A phenylalanine on a loop, just after a leucine and a glycine, was the most distinctive residue of this site on the bifunctional riboflavin kinase/FMN adenylyltransferase of Amycolatopsis.

The target: MVEILGSVTGAVVHGDGRGKDLGFPTANIGFDGSAPIPADGVYAGHVRILALAGPDDRREFPEPLPALVSVGSNVTFDGTHRTVEAYLLDFDQDLYGCVAEVTVELFLRGQVKFASVAELIEQMRRDEDRGREFFASRR

The starting 67-residue minibinder: MKYKKKYTDDEFLEVQAKILEKDPELFKEISENPNVKPWSVWDRFSEKQRKEAIDYLLKNGKIEEIN

Folding the sequences together gives this model.
């Protein structure tokens, strides 16, 4: 049985334009911040496509898609805004405009400050390795 | 989408690292923000930096143009 620590549903929106350049694999979820999302951090989880981008979108996503999920917070004029971004592993399709549910299932780490690019990249690799181990254990 | 992906997730991290190492001001900004995305700094790159990364990926056969 998969333990789900939290979930959020919303439209997939562009972050900064990676979809324009390379066409992939991060789903930024627009939501109103009311979902019961656990603490900020990095998680292993899944993305389930609930609705495609439009009537001409004929793609099929029958299974939840493995992802690394970042839960963050930004302070805005109106208070604290929660953010959820899912990076889909081994995935190369643009999900802009779809409606998706993102689940967080395994806490990997909290927020970390880095002294060097090497440390940043090494941490990102560890996150990926741990996520892949988790997904493999759940087969 | 104009490109077919032929790189692994690790290779994507590697190209981003190469670009980021050339921009200590951007690295400082990223490293001071506790909400650093763990798998990608792509959204923080300038248009020029993204083009450099794309050119590198094309040259090395890691992406392929789709009409």
């Amino acid at each position: 049985m998969v333990e789900i620590l939290g979930s959020v549903t919303g439209a997939v929106v562009h972050g900064d334009g990676r979809g324009k350049d390379l066409g992939f694999p991060t789903a930024n979820i627009g939501f109103d911040g009311s979902a019961p999302i656990p603490a900020d951090g990095v998680y292993a989880g899944h993305v389930r496509i609930l609705a495609l981008a439009g009537p001409d979108d004929r793609r099929e996503f029958p299974e939840p898609l493995p992802a690394l999920v970042s839960v963050g917070s930004n302070v805005t004029f109106d208070g604290t805004h929660r953010t959820v971004e899912a990076y889909l592993l081994d995935f190369d399709q643009d999900l802009y405009g779809c409606v998706a549910e993102v689940t967080v299932e395994l806490f990997l780490r909290g927020q970390v400050k880095f002294a060097s690019v090497a440390e940043l990249i090494e941490q990102m690799r560890r996150d990926e390795d741990r996520g892949r181990e988790f997904f493999a254990s759940r087969r | 989408m104009k490109y077919k992906k032929k790189y692994t997730d690790d290779e994507f991290l590697e190209v981003q690292a190469k670009i980021l190492e050339k921009d200590p001001e951007l690295f400082k900004e990223i490293s001071e923000n506790p909400n650093v995305k763990p798998w990608s700094v792509w959204d923080r790159f300038s248009e020029k930096q993204r083009k450099e990364a794309i050119d590198y990926l094309l040259k090395n056969g890691k992406i392929e143009e789709i009409n």

All structures and binding outcomes here were computed rather than measured. Each variant was made by editing the incumbent, the best binder so far.

With valine 36 changed to leucine, predicted binding was essentially untouched. Valine had no steady partner, while leucine reached from its loop to target Phe114 and Leu120. Extra hydrophobic contact was not enough to displace the incumbent.

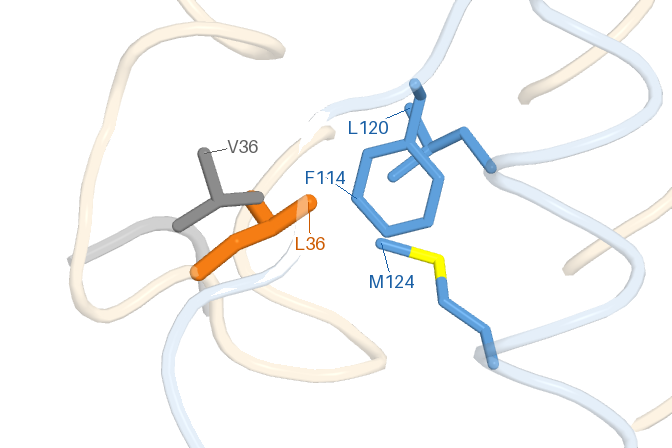
Valine 36 (gray) to leucine (orange), with target Phe114, Leu120 and Met124 (blue). Each close-up shows one of several predicted models, with close polar atoms joined by dashes; a bond that most other predictions lack is treated as absent in the text.

The variant combining proline 34 to arginine and asparagine 35 to phenylalanine paralleled the incumbent in modelled binding. Arginine kept the backbone hydrogen bond to target Gln111. Phenylalanine traded hydrogen bonds with target Ser73 and Gln111 for packing against Ser70.

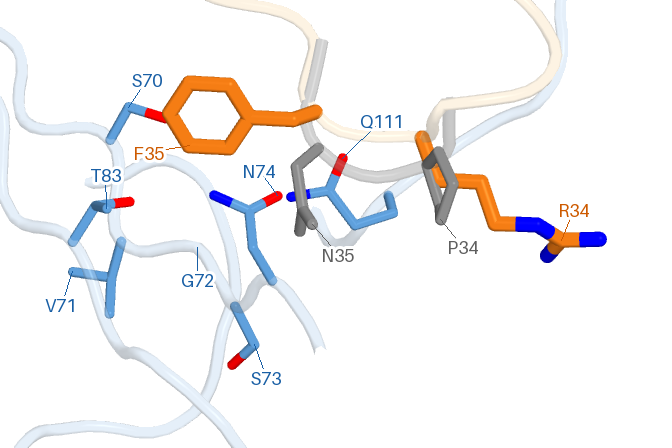
Proline 34 to arginine and asparagine 35 to phenylalanine, with target Ser70, Ser73 and Gln111.

The thing to know about phenylalanine 27 to aspartate with isoleucine 63 to threonine was that it weakened the predicted interaction. Aspartate hydrogen-bonded to the backbone of target Val117 but abandoned Phe114 and Ala115, while threonine lost a glancing contact with target Leu22. A charge probably suited that hydrophobic patch poorly, though neither edit was isolated.

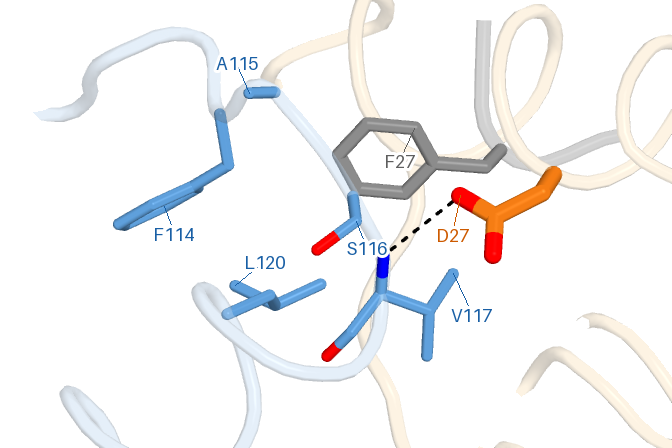
Phenylalanine 27 to aspartate, with target Phe114 through Val117.

The aspartate 10 to tyrosine variant was likely to bind about as well as the incumbent. Tyrosine removed a like charge near target Glu128, lay against Arg125 and hydrogen-bonded to Asp129. Contacts lost by binder Lys5 and Asp9 may have offset this.

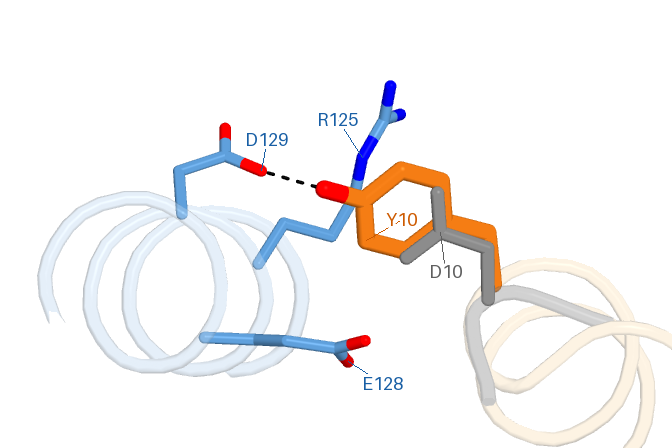
Aspartate 10 to tyrosine, with target Arg125, Glu128 and Asp129.

If serine 31 were changed to leucine, binding would be expected to suffer. Leucine, on the second helix, settled against target Phe114 while binder Phe27 lost that contact, suggesting competition for one surface.

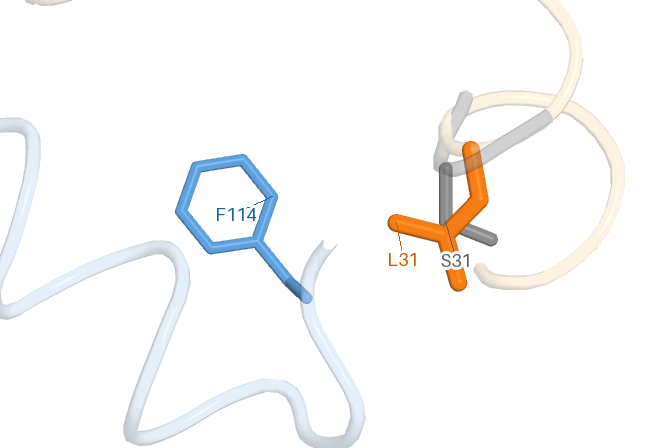
Serine 31 to leucine, with target Phe114.

Leucine 20 to tryptophan with glutamate 21 to asparagine fell far short of the incumbent in computed binding. Both original side chains had rested on target Val117 from the first helix. The variant could not be placed reliably, so its contacts offered no explanation.

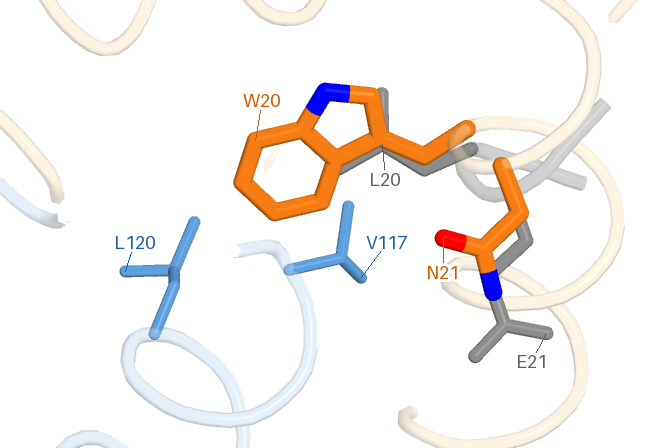
Leucine 20 to tryptophan and glutamate 21 to asparagine, with target Val117 and Leu120.

Lysine 37 to glycine left the predicted strength of the interaction about the same. The salt bridge to target Glu85 vanished, but the binder shifted, bringing its Pro38 onto target Tyr87 and its Ser31 onto target Phe114, perhaps in compensation.

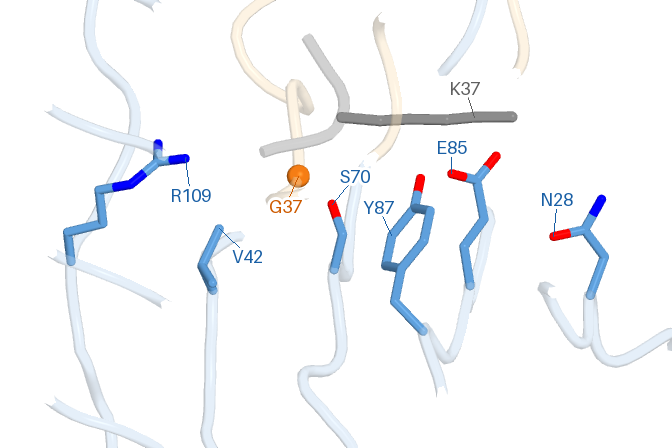
Lysine 37 to glycine, with target Ser70, Glu85 and Tyr87.

The variant pairing alanine 17 to valine with serine 31 to tyrosine was expected to bind less avidly than the incumbent. Valine added contact with target Val117, while tyrosine only grazed Lys113 and Phe114. Binder Phe27 again lost target Phe114, hinting that bulk at position 31 was the trouble, although valine could not be excluded.

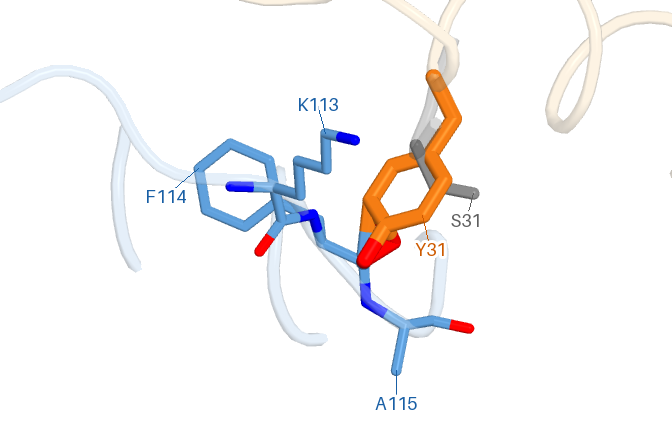
Serine 31 to tyrosine, with target Lys113, Phe114 and Ala115.

With methionine 1 to tyrosine and aspartate 10 to asparagine, predicted binding was largely unaffected. The binder's first residue still had no steady partner. Asparagine hydrogen-bonded to target Arg125, but removing this negative charge again brought no net gain, and the starting design remained the incumbent.

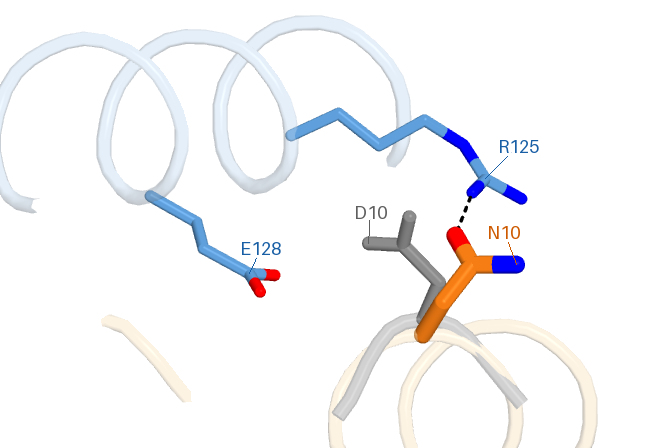
Aspartate 10 to asparagine, with target Arg125 and Glu128.

Aspartate 9 to serine with phenylalanine 12 to methionine outperformed the incumbent in modelled binding, and both edits were kept. Aspartate had formed a salt bridge with target Arg132 but sat near the acidic Asp90 and Glu128. Serine instead hydrogen-bonded to that glutamate, and methionine covered target Gly23 as well as Phe24 as the binder shifted. Reduced repulsion or more flexible packing along the first helix could each have contributed.

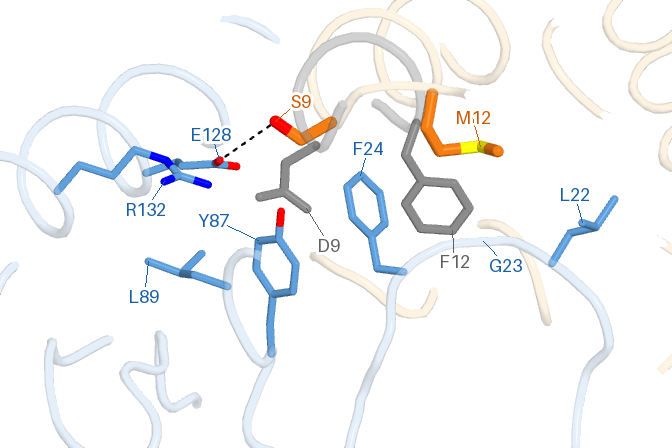
Aspartate 9 to serine and phenylalanine 12 to methionine, with target Gly23, Phe24, Glu128 and Arg132.

Valine 36 to leucine, tried on this new incumbent, strengthened the predicted interaction and was carried forward. Leucine merely brushed target Ser70, but binder Pro38 now packed there, and binder Trp39 gained a backbone hydrogen bond to target Glu85. The benefit seemed indirect, and it showed that one edit could fare differently in different backgrounds.

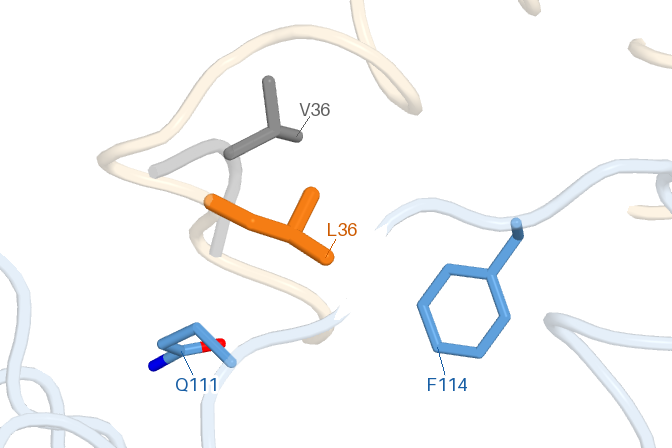
Valine 36 to leucine, with target Gln111 and Phe114.

The variant carrying lysine 37 to histidine and arginine 44 to lysine was predicted to bind less avidly. Histidine gave up packing against target Glu85, and binder Trp39 lost its hydrogen bond there. Position 44 had no steady contact either way. A disturbed loop was plausible, but the edits were not separated.

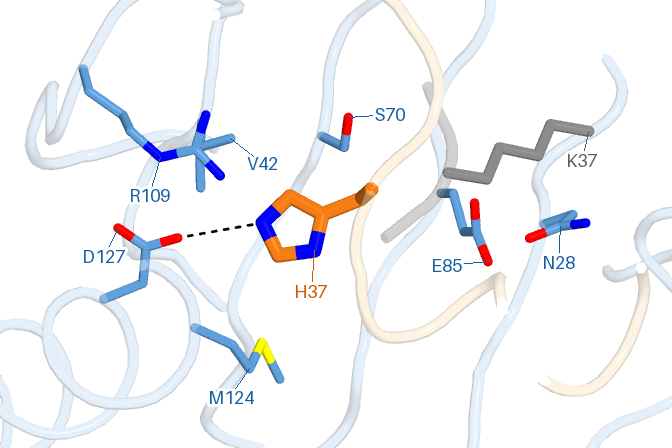
Lysine 37 to histidine, with target Val42, Ser70, Glu85 and Met124.

If proline 38 were changed to glutamine, predicted binding would be severely compromised. Proline had rested against target Ser70 and Met124. Glutamine found hydrogen bonds to target Arg109 and Val112, but the binder moved and lost contacts with Gly23 and Phe24. Proline's rigid ring probably helped hold the loop in shape.

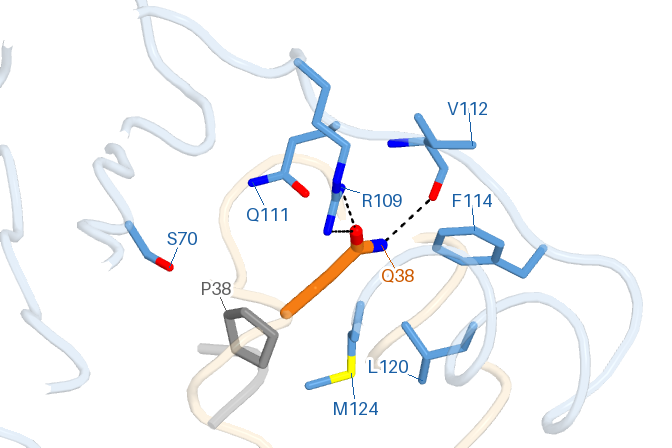
Proline 38 to glutamine, with target Ser70, Arg109, Val112 and Met124.

Methionine 12 to phenylalanine with tryptophan 39 to proline greatly underperformed the incumbent in computed binding. Tryptophan had filled a broad target pocket including Phe24, Val42, Leu68, Tyr87 and Met124, of which proline reached only Leu68 and Tyr87. In the shifted complex, phenylalanine met target Pro25 and Tyr87. Losing the indole was the likelier cause, though unproven.

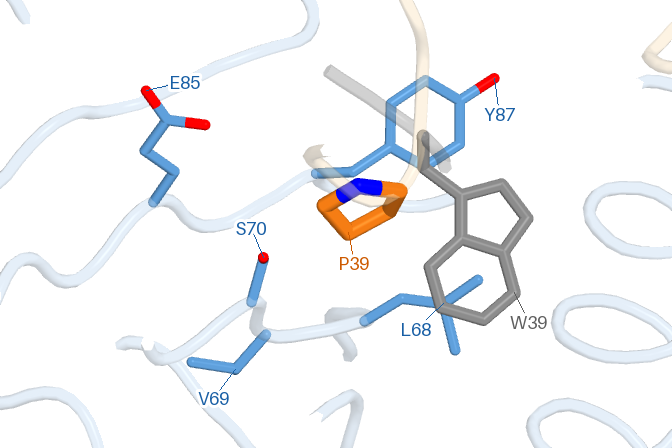
Tryptophan 39 to proline, the old binder overlaid on the new pose, with target Leu68 and Tyr87.

Tyrosine 7 to isoleucine with aspartate 43 to glutamine sharply weakened the predicted interaction. The original residues had hydrogen-bonded to the target backbone at Gly23 and Gly17, respectively. Isoleucine made no steady contact, and glutamine bonded to target Thr26 instead. Together they apparently loosened the hold on this target loop.

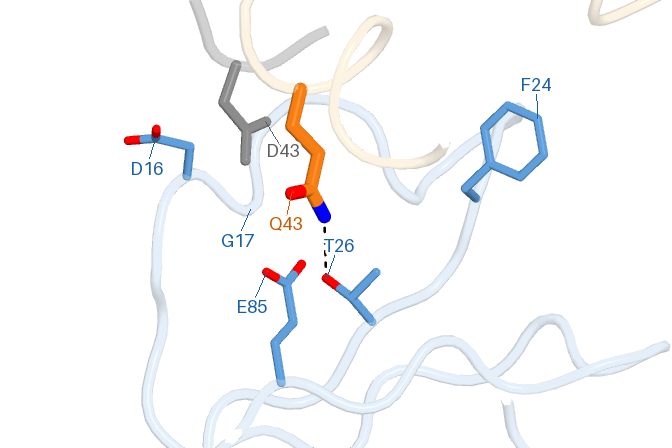
Aspartate 43 to glutamine, with target Asp16, Gly17 and Thr26.

The variant joining asparagine 33 to aspartate with valine 41 to isoleucine was expected to bind more avidly, and became the incumbent. Neither original residue had a steady partner, nor did aspartate, but the longer isoleucine reached target Leu120. That hydrophobic contact was a reasonable explanation, although aspartate might have acted indirectly.

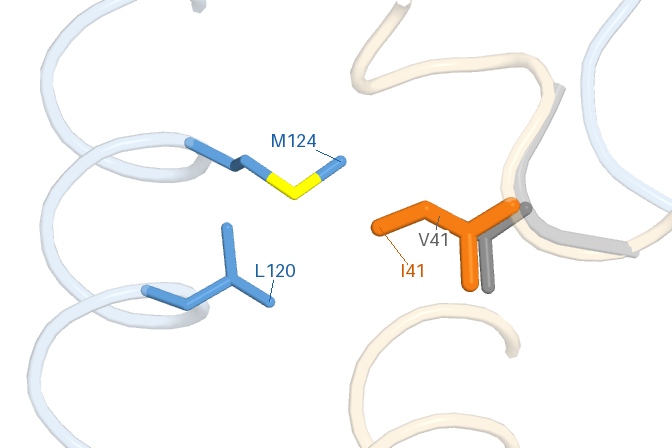
Valine 41 to isoleucine, with target Leu120 and Met124.

With lysine 5 to arginine and tryptophan 39 to phenylalanine, modelled binding was badly compromised. Arginine lost lysine's salt bridge to target Asp92 and its hydrogen bond to Asp21. Phenylalanine kept target Leu68 and Tyr87 but lost Phe24, Val42 and Met124 as the binder moved. A smaller ring may have been unable to span the pocket, though either edit could have done harm.

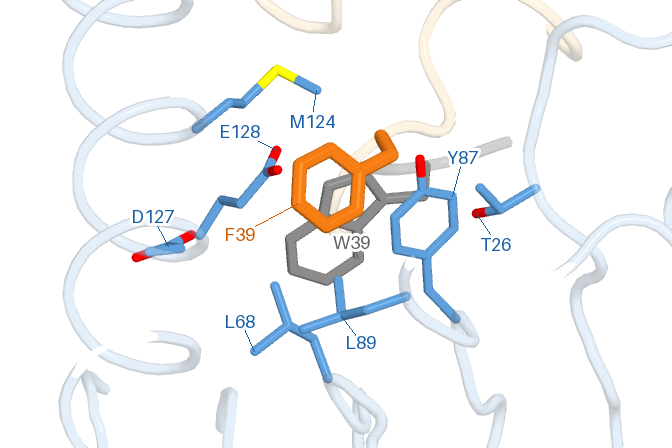
Tryptophan 39 to phenylalanine, with target Leu68, Tyr87 and Met124.

The glutamate 11 to aspartate variant paralleled the incumbent in predicted binding and was not kept. Neither side chain on the first helix steadily touched the target. Binder Glu14 lost its salt bridge to target Arg125 without evident cost.

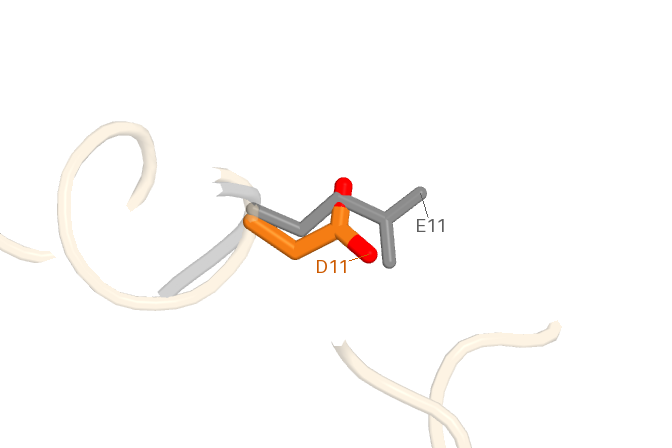
Glutamate 11 to aspartate, with no target residue near enough to draw.

The best design carried aspartate 9 to serine, phenylalanine 12 to methionine, asparagine 33 to aspartate, valine 36 to leucine and valine 41 to isoleucine. Its interface was confidently modelled, and its predicted binding far exceeded that of the start.

Its sequence: MKYKKKYTSDEMLEVQAKILEKDPELFKEISEDPNLKPWSIWDRFSEKQRKEAIDYLLKNGKIEEIN

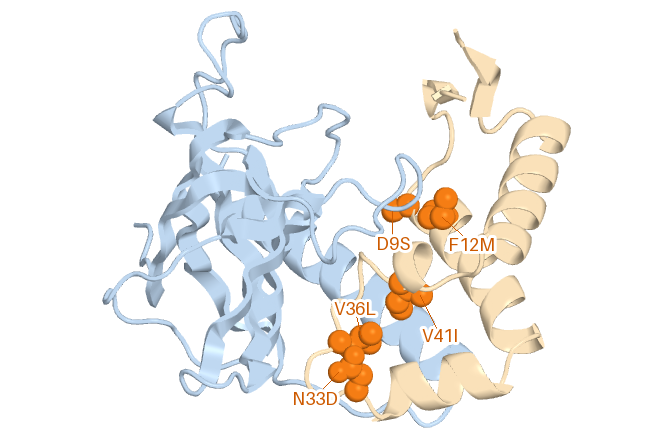
The final complex, with the target pale blue, the binder pale orange and the changed side chains as orange spheres.

The predictions favored a hydrophobic core built on the binder's central loop: tryptophan at 39 in the pocket lined by target Phe24, Leu68, Tyr87 and Met124, proline at 38, and larger aliphatic side chains at 36 and 41. Leucine at 36 helped only after the first helix had changed, and isoleucine at 41 came paired with aspartate at 33. On the binder's helices, they favored a small neutral hydrogen-bonding residue at 9 together with methionine at 12, and retention of Leu20, Glu21 and Phe27 around target Val117. Binder Lys5 and Tyr7 supplied hydrogen bonds to the target's loop backbone.

The predictions argued against bulk at binder position 31 and glutamine at 38. Less certainly, because the edits came in pairs, they disfavored a negative charge at 27, a smaller residue at 39, and the replacements tried at 5, 7 and 43. New hydrogen bonds did not make up for disrupted hydrophobic packing.